Student: The target is an Imm6 family immunity protein from Bacillales: MDQFNNLSVDAKVVYLLSLSESIIPNISQSAGYKIAVESLEEAWKWVKFKNIEAHNLYLYLENMDEQDIMTYTQLEDDCDKEKVWICIGNALAYIIREAYHYEKKAIFLKKLRVLMMRQLKVL

The starting minibinder is: MKSLSELQLEFVKNVFEVRIWELIDEGADEETIKTFIKRFLRRPKRWNSPDLDEFIKELKKFL

Modelled complex:
């Protein structure tokens, strides 16, 4: 039985962010800590305000400059700290997937509203 | 209990899947997908893990 799966999307995101906040101090001395902290700050903005582009969240996981969580995970030399990096990375991956889904839903509703306004003008 | 190697594989797969599904949903062409896969494959090789070797081999088939 998995109580996590019964939560709403926003509740799941808040749970994962709260967990990530509780463990991130363990990597405070690691290369890339500032990027990890920034990624959580931006994810908090997304869940609260839905005002962060999903792709900009994705770039914290993997980008062309290799200033990203995947790279800092690979550079981590402590096994326990590497597990912290992976946990945060997986939490962000879930949140980013939900952010992409949210953007697709918003685009659909915007198109439907325009169509409805056109129908009202014809009447 | 999952080993570190298993956790590494799961993480790499999660990051790949988040981006690849979005590219497919956007209707990205073959060249765009191959460019992403080529860039992505550069990363797993830094972990010297047998679990990742098989995943890398599977992805190379799309190039």

Tutor: Every structure and effect here is computed, with outcomes drawn from a model's assessment of the interface rather than from measurement.

Student: What does Leu4Lys + Val12Ile + Val15Phe do to the binder? Leu4 rests on target Cys79, Glu82 and Lys83, Val12 grazes Met70, and Val15 sits against Tyr58, Leu61 and Met70.

Tutor: Predicted affinity is far lower. Lys4 pairs with target Glu82 but gives up its packing, and Phe15 leaves Tyr58 for Gly89. The ring may be too bulky there.

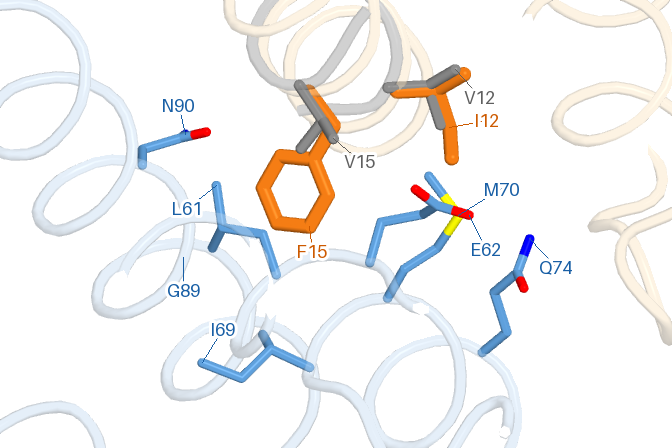
Val15Phe and Val12Ile near target Leu61, Met70 and Gly89, with old side chains gray, new ones orange and target residues blue. Here and below, any dashes link polar atoms that lie close in one sampled model; the discussion ignores those that don't recur across predictions.

Student: Next is Asn14Gln + Arg19Leu + Glu22Arg + Phe40Met. Asn14 hydrogen-bonds to target Asn90, Arg19 lies on His55 and Tyr58, Glu22 meets Tyr100 and Lys104, and Phe40 touches Met70.

Tutor: This is predicted to bind much worse. Gln14 loses the hydrogen bond, Leu19 hardly reaches the target, and Arg22 cannot pair with its Lys104. These losses may add up.

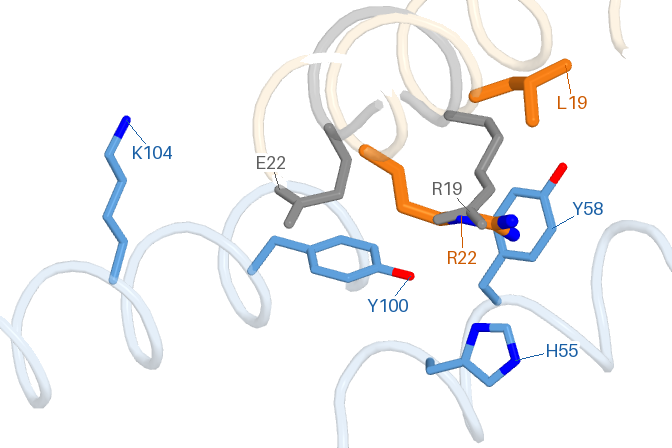
Glu22Arg and Arg19Leu beside target His55, Tyr58, Tyr100 and Lys104.

Student: And Leu4Phe + Val18Leu + Arg39Leu? Leu4 lies by target Glu82, Val18 contacts Tyr58, Ala93, Ile96 and Tyr100, and Arg39 forms a salt bridge with Glu62 and touches Met64.

Tutor: Predicted affinity is lower. Phe4 adds target Ile86 and Leu18 adds Arg97, but Leu39 lets go of the Glu62 loop, which perhaps outweighs the extra packing.

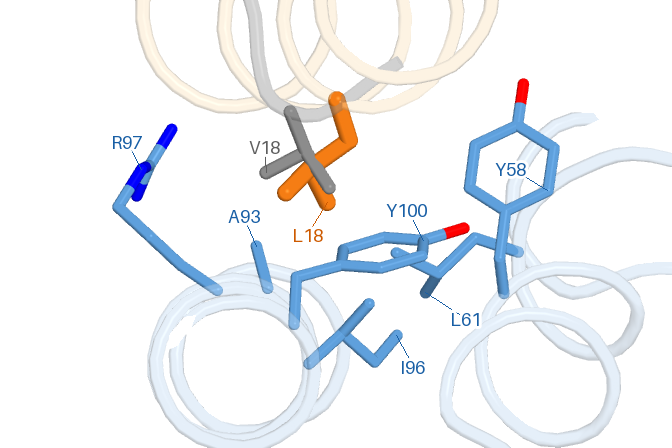
Val18Leu among target Tyr58, Ala93, Ile96, Arg97 and Tyr100.

Student: What about Phe11Leu + Arg19Leu + Arg42Met? Phe11 sits among target Met70, Thr73, Ile86, Gly89 and Asn90, Arg19 covers His55 and Tyr58, and Arg42 brushes Glu66.

Tutor: It is predicted to bind worse. Leu11 misses target Asn90, Leu19 keeps only Tyr58, and Met42 makes no lasting contact. Leucine probably fills the ring's space less well.

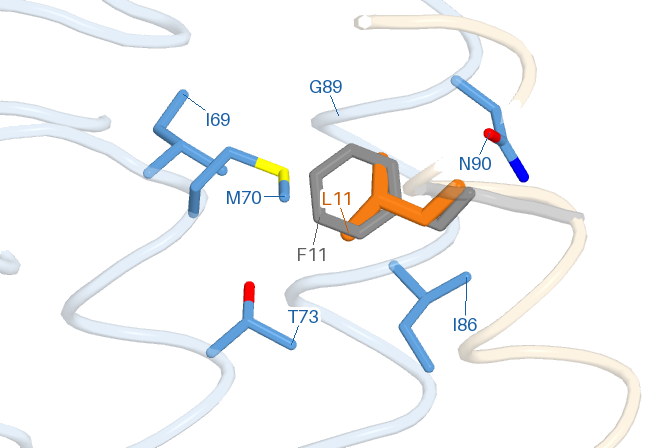
Phe11Leu near target Met70, Thr73, Ile86 and Asn90.

Student: How does Val12Asp + Phe36Tyr + Arg42Phe fare? All three only skim the target: Val12 at Met70, Phe36 at Tyr58 and Glu62, Arg42 at Glu66.

Tutor: Predicted affinity is lower. Tyr36 hydrogen-bonds to target Glu62, but the binder's Arg39 and Glu22 lose their salt bridges. The new bond may merely displace an existing one.

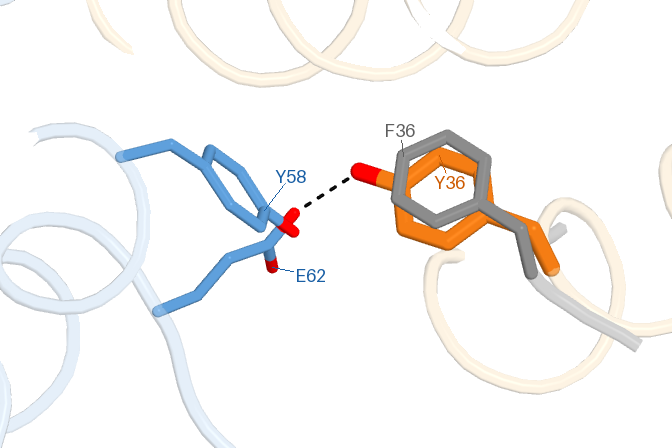
Phe36Tyr beside target Tyr58 and Glu62.

Student: Now Val18Ile + Arg43Lys + Trp47Phe. Val18 lies between target Tyr58 and Tyr100. Arg43 engages Glu62, Asn63, Asp68, Met70, Thr71 and Gln74. Trp47 rests on Thr73 and Gln74 and hydrogen-bonds to Glu82.

Tutor: This is predicted to bind better and becomes the template. Ile18 adds target Arg97, Lys43 forms salt bridges with both Glu62 and Asp68, and Phe47 keeps the packing without the hydrogen bond. Fuller packing and better charge pairing are plausible reasons, though neither is isolated.

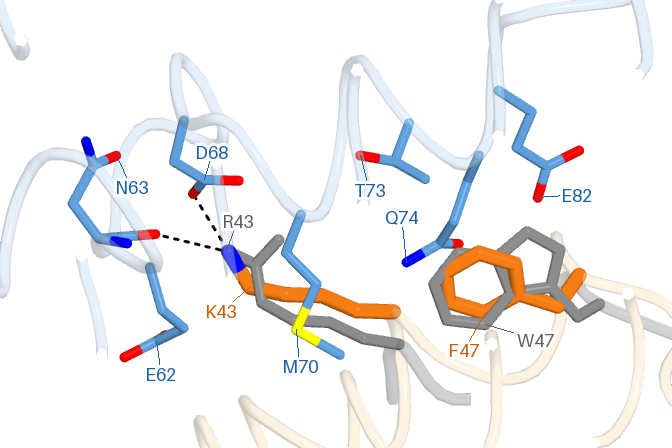
Arg43Lys and Trp47Phe near target Glu62, Asp68, Thr73 and Gln74.

Student: What follows from Val15Tyr + Arg39Val + Arg42Tyr? Val15 contacts target Tyr58, Leu61, Glu62 and Met70, Arg39 holds Glu62 and Met64, and Arg42 grazes Glu66.

Tutor: Predicted affinity is much lower, and the binder has no reliable placement from which to read contacts. As with Phe15, a ring may crowd the site.

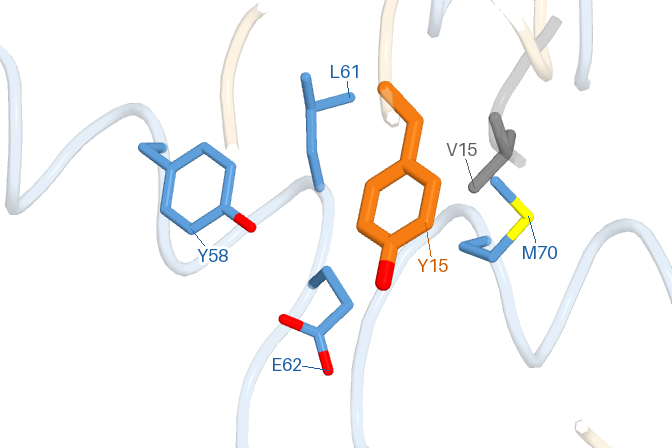
Val15Tyr with target Tyr58, Leu61, Glu62 and Met70.

Student: And Leu4Ala + Phe36His + Lys43Glu? Leu4 touches target Cys79, Glu82 and Lys83, Phe36 skims Tyr58 and Glu62, and Lys43 bridges Glu62 and Asp68.

Tutor: That is predicted to bind far worse. Ala4 loses contact, and Glu43 trades the salt bridges for a position near target Glu66. This acidic loop probably repels it.

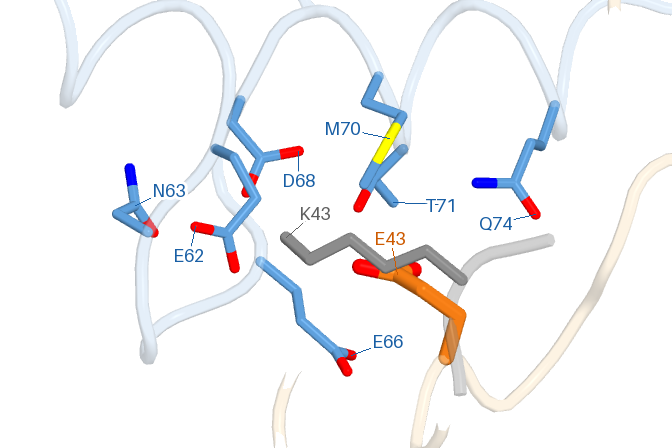
Lys43Glu facing target Glu62, Glu66 and Asp68.

Student: The next step is Ser3Thr + Gln8Arg + Leu52Val. Gln8 hydrogen-bonds to target Glu82, while the other two make no lasting contact.

Tutor: Predicted affinity is higher, so this is the new template. Arg8 forms a salt bridge with target Glu82, the likeliest explanation, although Thr3 and Val52 could act indirectly.

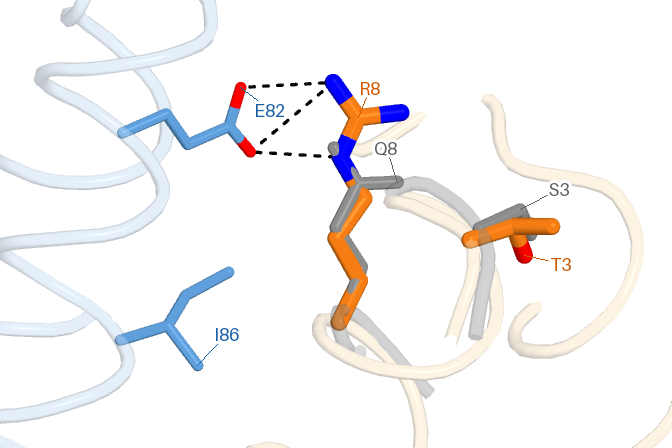
Gln8Arg and Ser3Thr, with target Glu82 and Ile86.

Student: What of Glu10Tyr + Asn14Asp + Glu22Ile? Glu10 brushes target Asn90, Asn14 hydrogen-bonds to Asn90 and Arg97, and Glu22 lies on Tyr100 and pairs with Lys104.

Tutor: The variant is predicted to bind much worse. Tyr10 packs against target Asn90 and Asp14 pairs with Arg97, but the Asn90 hydrogen bond and Ile22's link to Lys104 are missing. Position 14 may need an amide, which both donates and accepts hydrogen bonds.

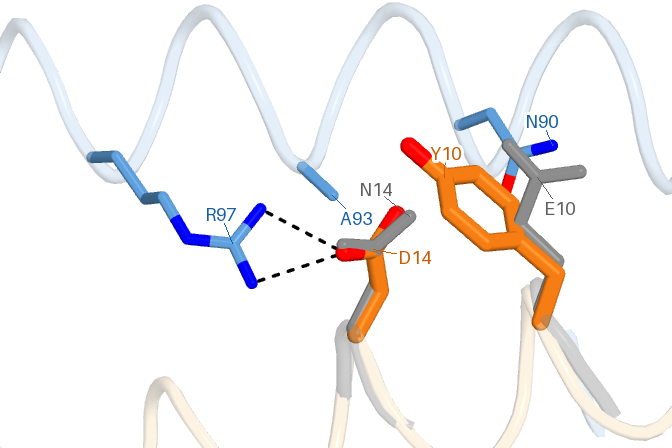
Asn14Asp and Glu10Tyr near target Asn90, Ala93 and Arg97.

Student: Then Trp21Asn + Phe36Trp + Arg39Tyr + Lys57Glu? Only Arg39 steadily touches the target, at Glu62 and Met64.

Tutor: Predicted affinity is higher, and the template takes all four substitutions. Tyr39 packs against target Glu62 and Met64 and hydrogen-bonds to Glu62 and the backbone of Asn63 and Met64. Trp36 grazes Tyr58 and Glu62. The closer grip on the loop may help, but the credit cannot be separated.

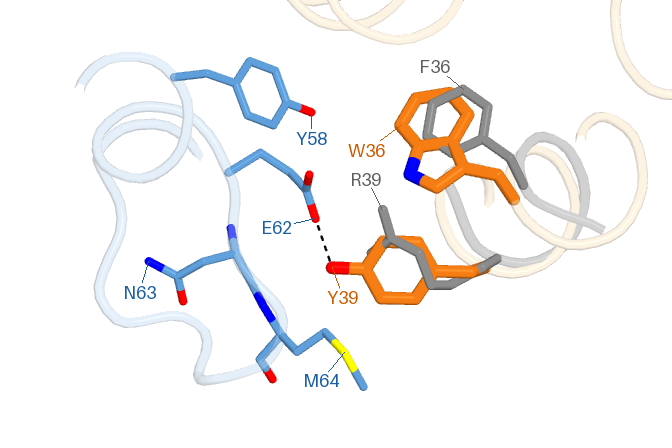
Arg39Tyr and Phe36Trp beside target Tyr58, Glu62, Asn63 and Met64.

Student: How about Leu4Val + Tyr39Trp + Phe40Ala + Phe47Tyr? Leu4 touches target Glu82, Tyr39 grips the Glu62 loop, Phe40 covers Glu62 and Met70, and Phe47 rests on Thr73 and Gln74.

Tutor: It is predicted to bind far worse. Tyr47 keeps its partners, but Trp39 makes no hydrogen bonds, Ala40 loses contact and Val4 scarcely touches. Shrinking these hydrophobic side chains likely leaves gaps.

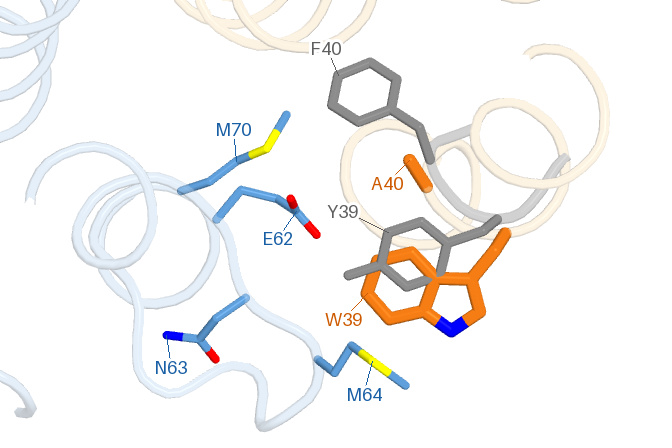
Tyr39Trp and Phe40Ala near target Glu62, Met64 and Met70.

Student: And Phe11Tyr + Asn14Asp + Arg19Met? Phe11 nestles among target Leu61, Ile69, Met70, Ile86 and Gly89, Asn14 bonds to Asn90 and Arg97, and Arg19 lies on Tyr58.

Tutor: Predicted affinity is far lower, and the model cannot place the binder with confidence. Burying a hydroxyl in a nonpolar pocket could be costly, but Asp14 is also suspect.

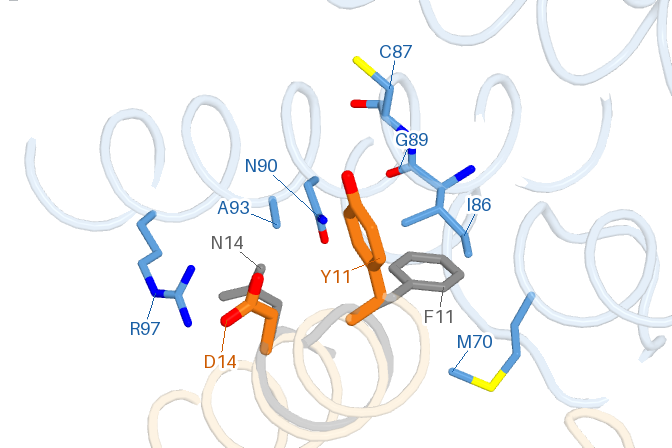
Phe11Tyr and Asn14Asp laid onto the template's pose, near target Met70, Ile86, Asn90 and Arg97.

Student: What happens with Glu22Arg + Tyr39Arg + Pro44Ala + Leu59Ile? Glu22 meets target Tyr100 and Lys104, Tyr39 holds the Glu62 loop, Pro44 grazes Met70 and Gln74, and Leu59 has no steady partner.

Tutor: Predicted affinity is about unchanged, and the template stays. Arg22 keeps only target Tyr100, and Arg39 only Met64. The contacts don't explain this tolerance, but it suggests that neither the Lys104 pairing nor Tyr39's hydrogen bonds are indispensable.

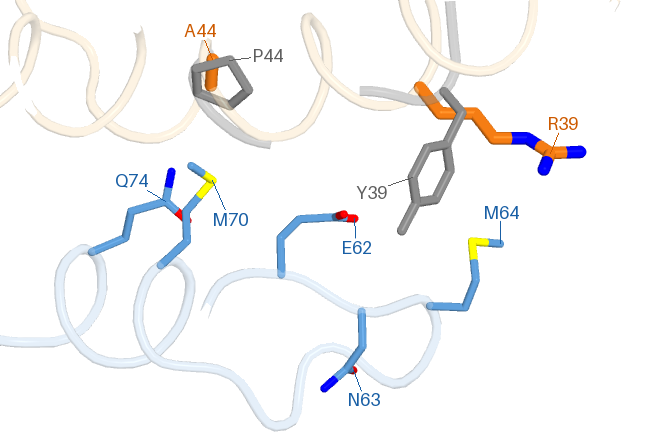
Tyr39Arg and Pro44Ala near target Glu62, Met64, Met70 and Gln74.

Student: Next comes Arg8Gln + Val12Ala + Trp36Tyr + Tyr39Arg. Arg8 pairs with target Glu82, Val12 brushes Met70, Trp36 skims Tyr58 and Glu62, and Tyr39 bonds to the loop.

Tutor: This is predicted to bind much worse. Tyr36 bonds to target Glu62, Arg39 touches only Met64, and Gln8 reverts to a hydrogen bond with Glu82. Since the previous step tolerates Arg39, the other substitutions, notably the lost charge at 8, look more responsible.

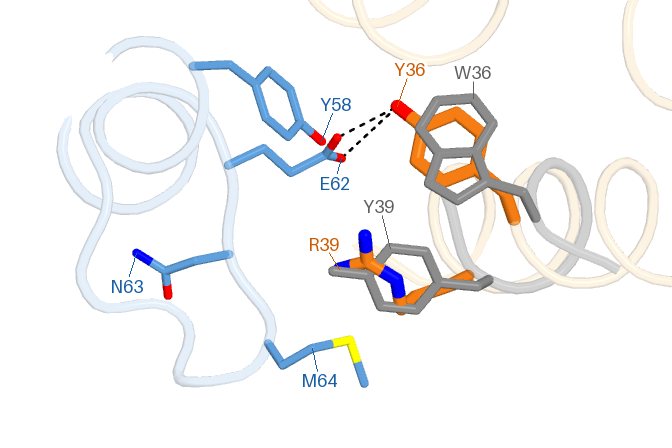
Tyr39Arg and Trp36Tyr beside target Tyr58, Glu62 and Met64.

Student: And Arg8Met + Glu22Lys + Trp36Phe + Phe47Pro? Arg8 and Glu22 pair with target Glu82 and Lys104, Trp36 grazes Tyr58 and Glu62, and Phe47 covers Thr73 and Gln74.

Tutor: Predicted affinity is lower. Met8 spreads over target Thr73, Gln74, Glu82 and Ile86, but both salt bridges vanish. Pro47 loses contact and may also disturb its helix.

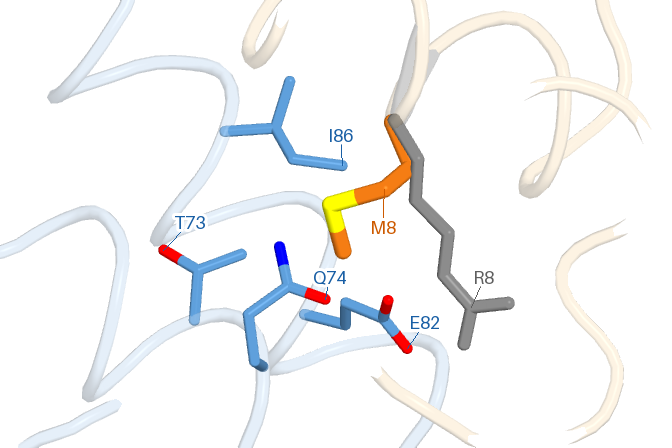
Arg8Met among target Thr73, Gln74, Glu82 and Ile86.

Student: What about Asn14Lys + Ile18Val + Arg19Val? Asn14 bonds to target Asn90 and Arg97, Ile18 contacts Tyr58, Ala93, Ile96, Arg97 and Tyr100, and Arg19 lies on Tyr58.

Tutor: It is predicted to bind worse. Lys14 touches target Asn90 without hydrogen bonding, and Val18 retains only Ala93 and Tyr100. Both probably loosen the first helix's hold.

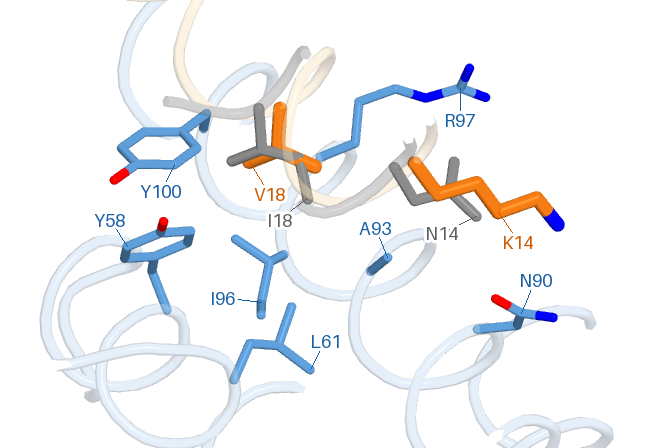
Ile18Val and Asn14Lys near target Asn90, Ala93, Arg97 and Tyr100.

Student: How does Arg8Ile + Asn14Tyr + Tyr39Met do? The old residues make polar links to the target: Arg8 with Glu82, Asn14 with Asn90 and Arg97, Tyr39 with the Glu62 loop.

Tutor: Predicted affinity is much lower. The binder shifts, putting Tyr14 against target Lys12, Tyr15 and Leu16, Ile8 against Lys83 and Cys87, and Met39 near Met117. Together, those polar links may have been setting its position.

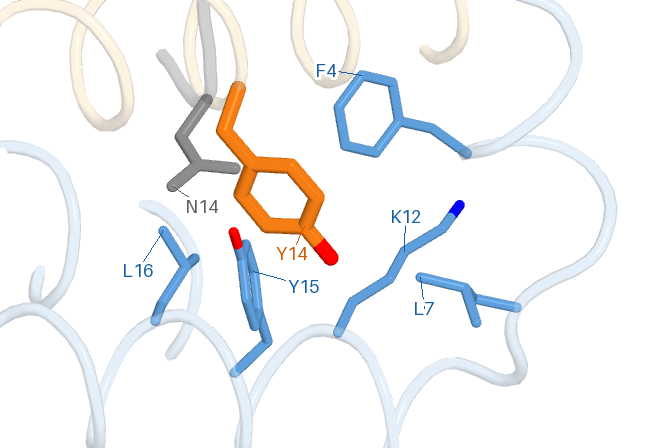
Asn14Tyr, with the old binder laid onto the new pose, near target Lys12, Tyr15 and Leu16.

Student: And Glu10Arg + Arg19His + Phe40Trp? Glu10 brushes target Asn90, Arg19 rests on Tyr58, and Phe40 covers Glu62 and Met70.

Tutor: The variant is predicted to bind worse. His19 hydrogen-bonds to target Tyr58, but Trp40 keeps only Met70, and the binder's Val15 and Tyr39 lose Glu62. The larger ring may disturb its neighbours.

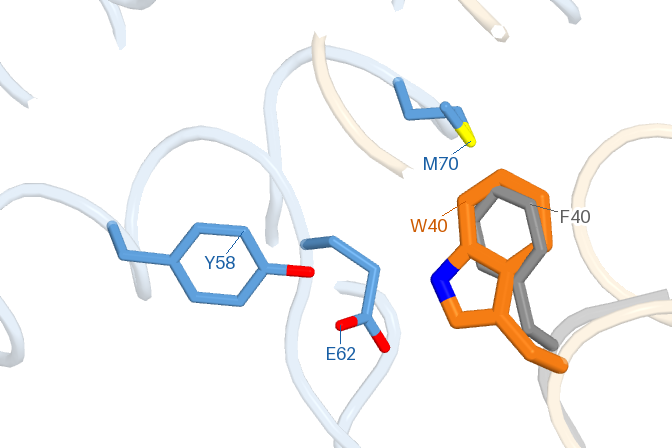
Phe40Trp near target Tyr58, Glu62 and Met70.

Student: Which design is best overall?

Tutor: The template made by Trp21Asn + Phe36Trp + Arg39Tyr + Lys57Glu, which also carries Val18Ile + Arg43Lys + Trp47Phe and Ser3Thr + Gln8Arg + Leu52Val. It has a confidently modelled interface and is predicted to bind far better than the start: MKTLSELRLEFVKNVFEIRINELIDEGADEETIKTWIKYFLRKPKRFNSPDVDEFIEELKKFL

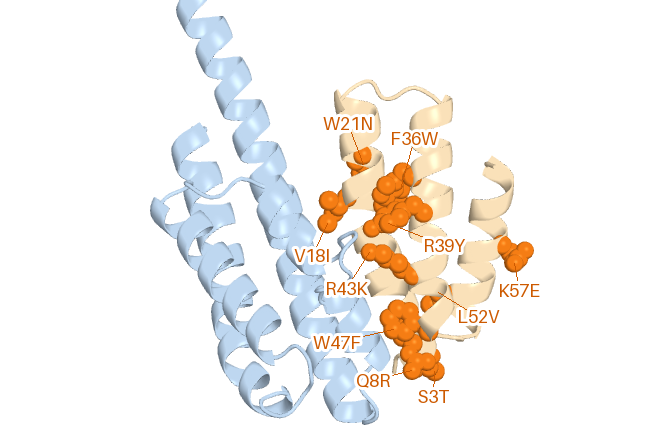
The final complex, with the target pale blue, the binder pale orange and side chains that differ from the start as orange spheres.

Student: So what does this target want from a binder?

Tutor: The predictions favor a well-fitted hydrophobic stripe on the first helix: Phe11 by target Met70 and Ile86, a small Val15 by Leu61, and Ile18 between Tyr58 and Tyr100. Beside it, they favor Arg8 pairing with target Glu82, Asn14 bonding to Asn90 and Arg97, and Arg19 lying on Tyr58. On the second helix, they favor Lys43 against the target's acidic loop, tyrosine or arginine at 39, and phenylalanine at 40 and 47 for packing.

Because substitutions come in groups, each preference is an inference. The predictions argue against rings at binder position 15, a negative charge at 43, replacing Phe11 or Asn14, shrinking Leu4 or Phe40, and trading the salt bridge at 8 for nonpolar contact.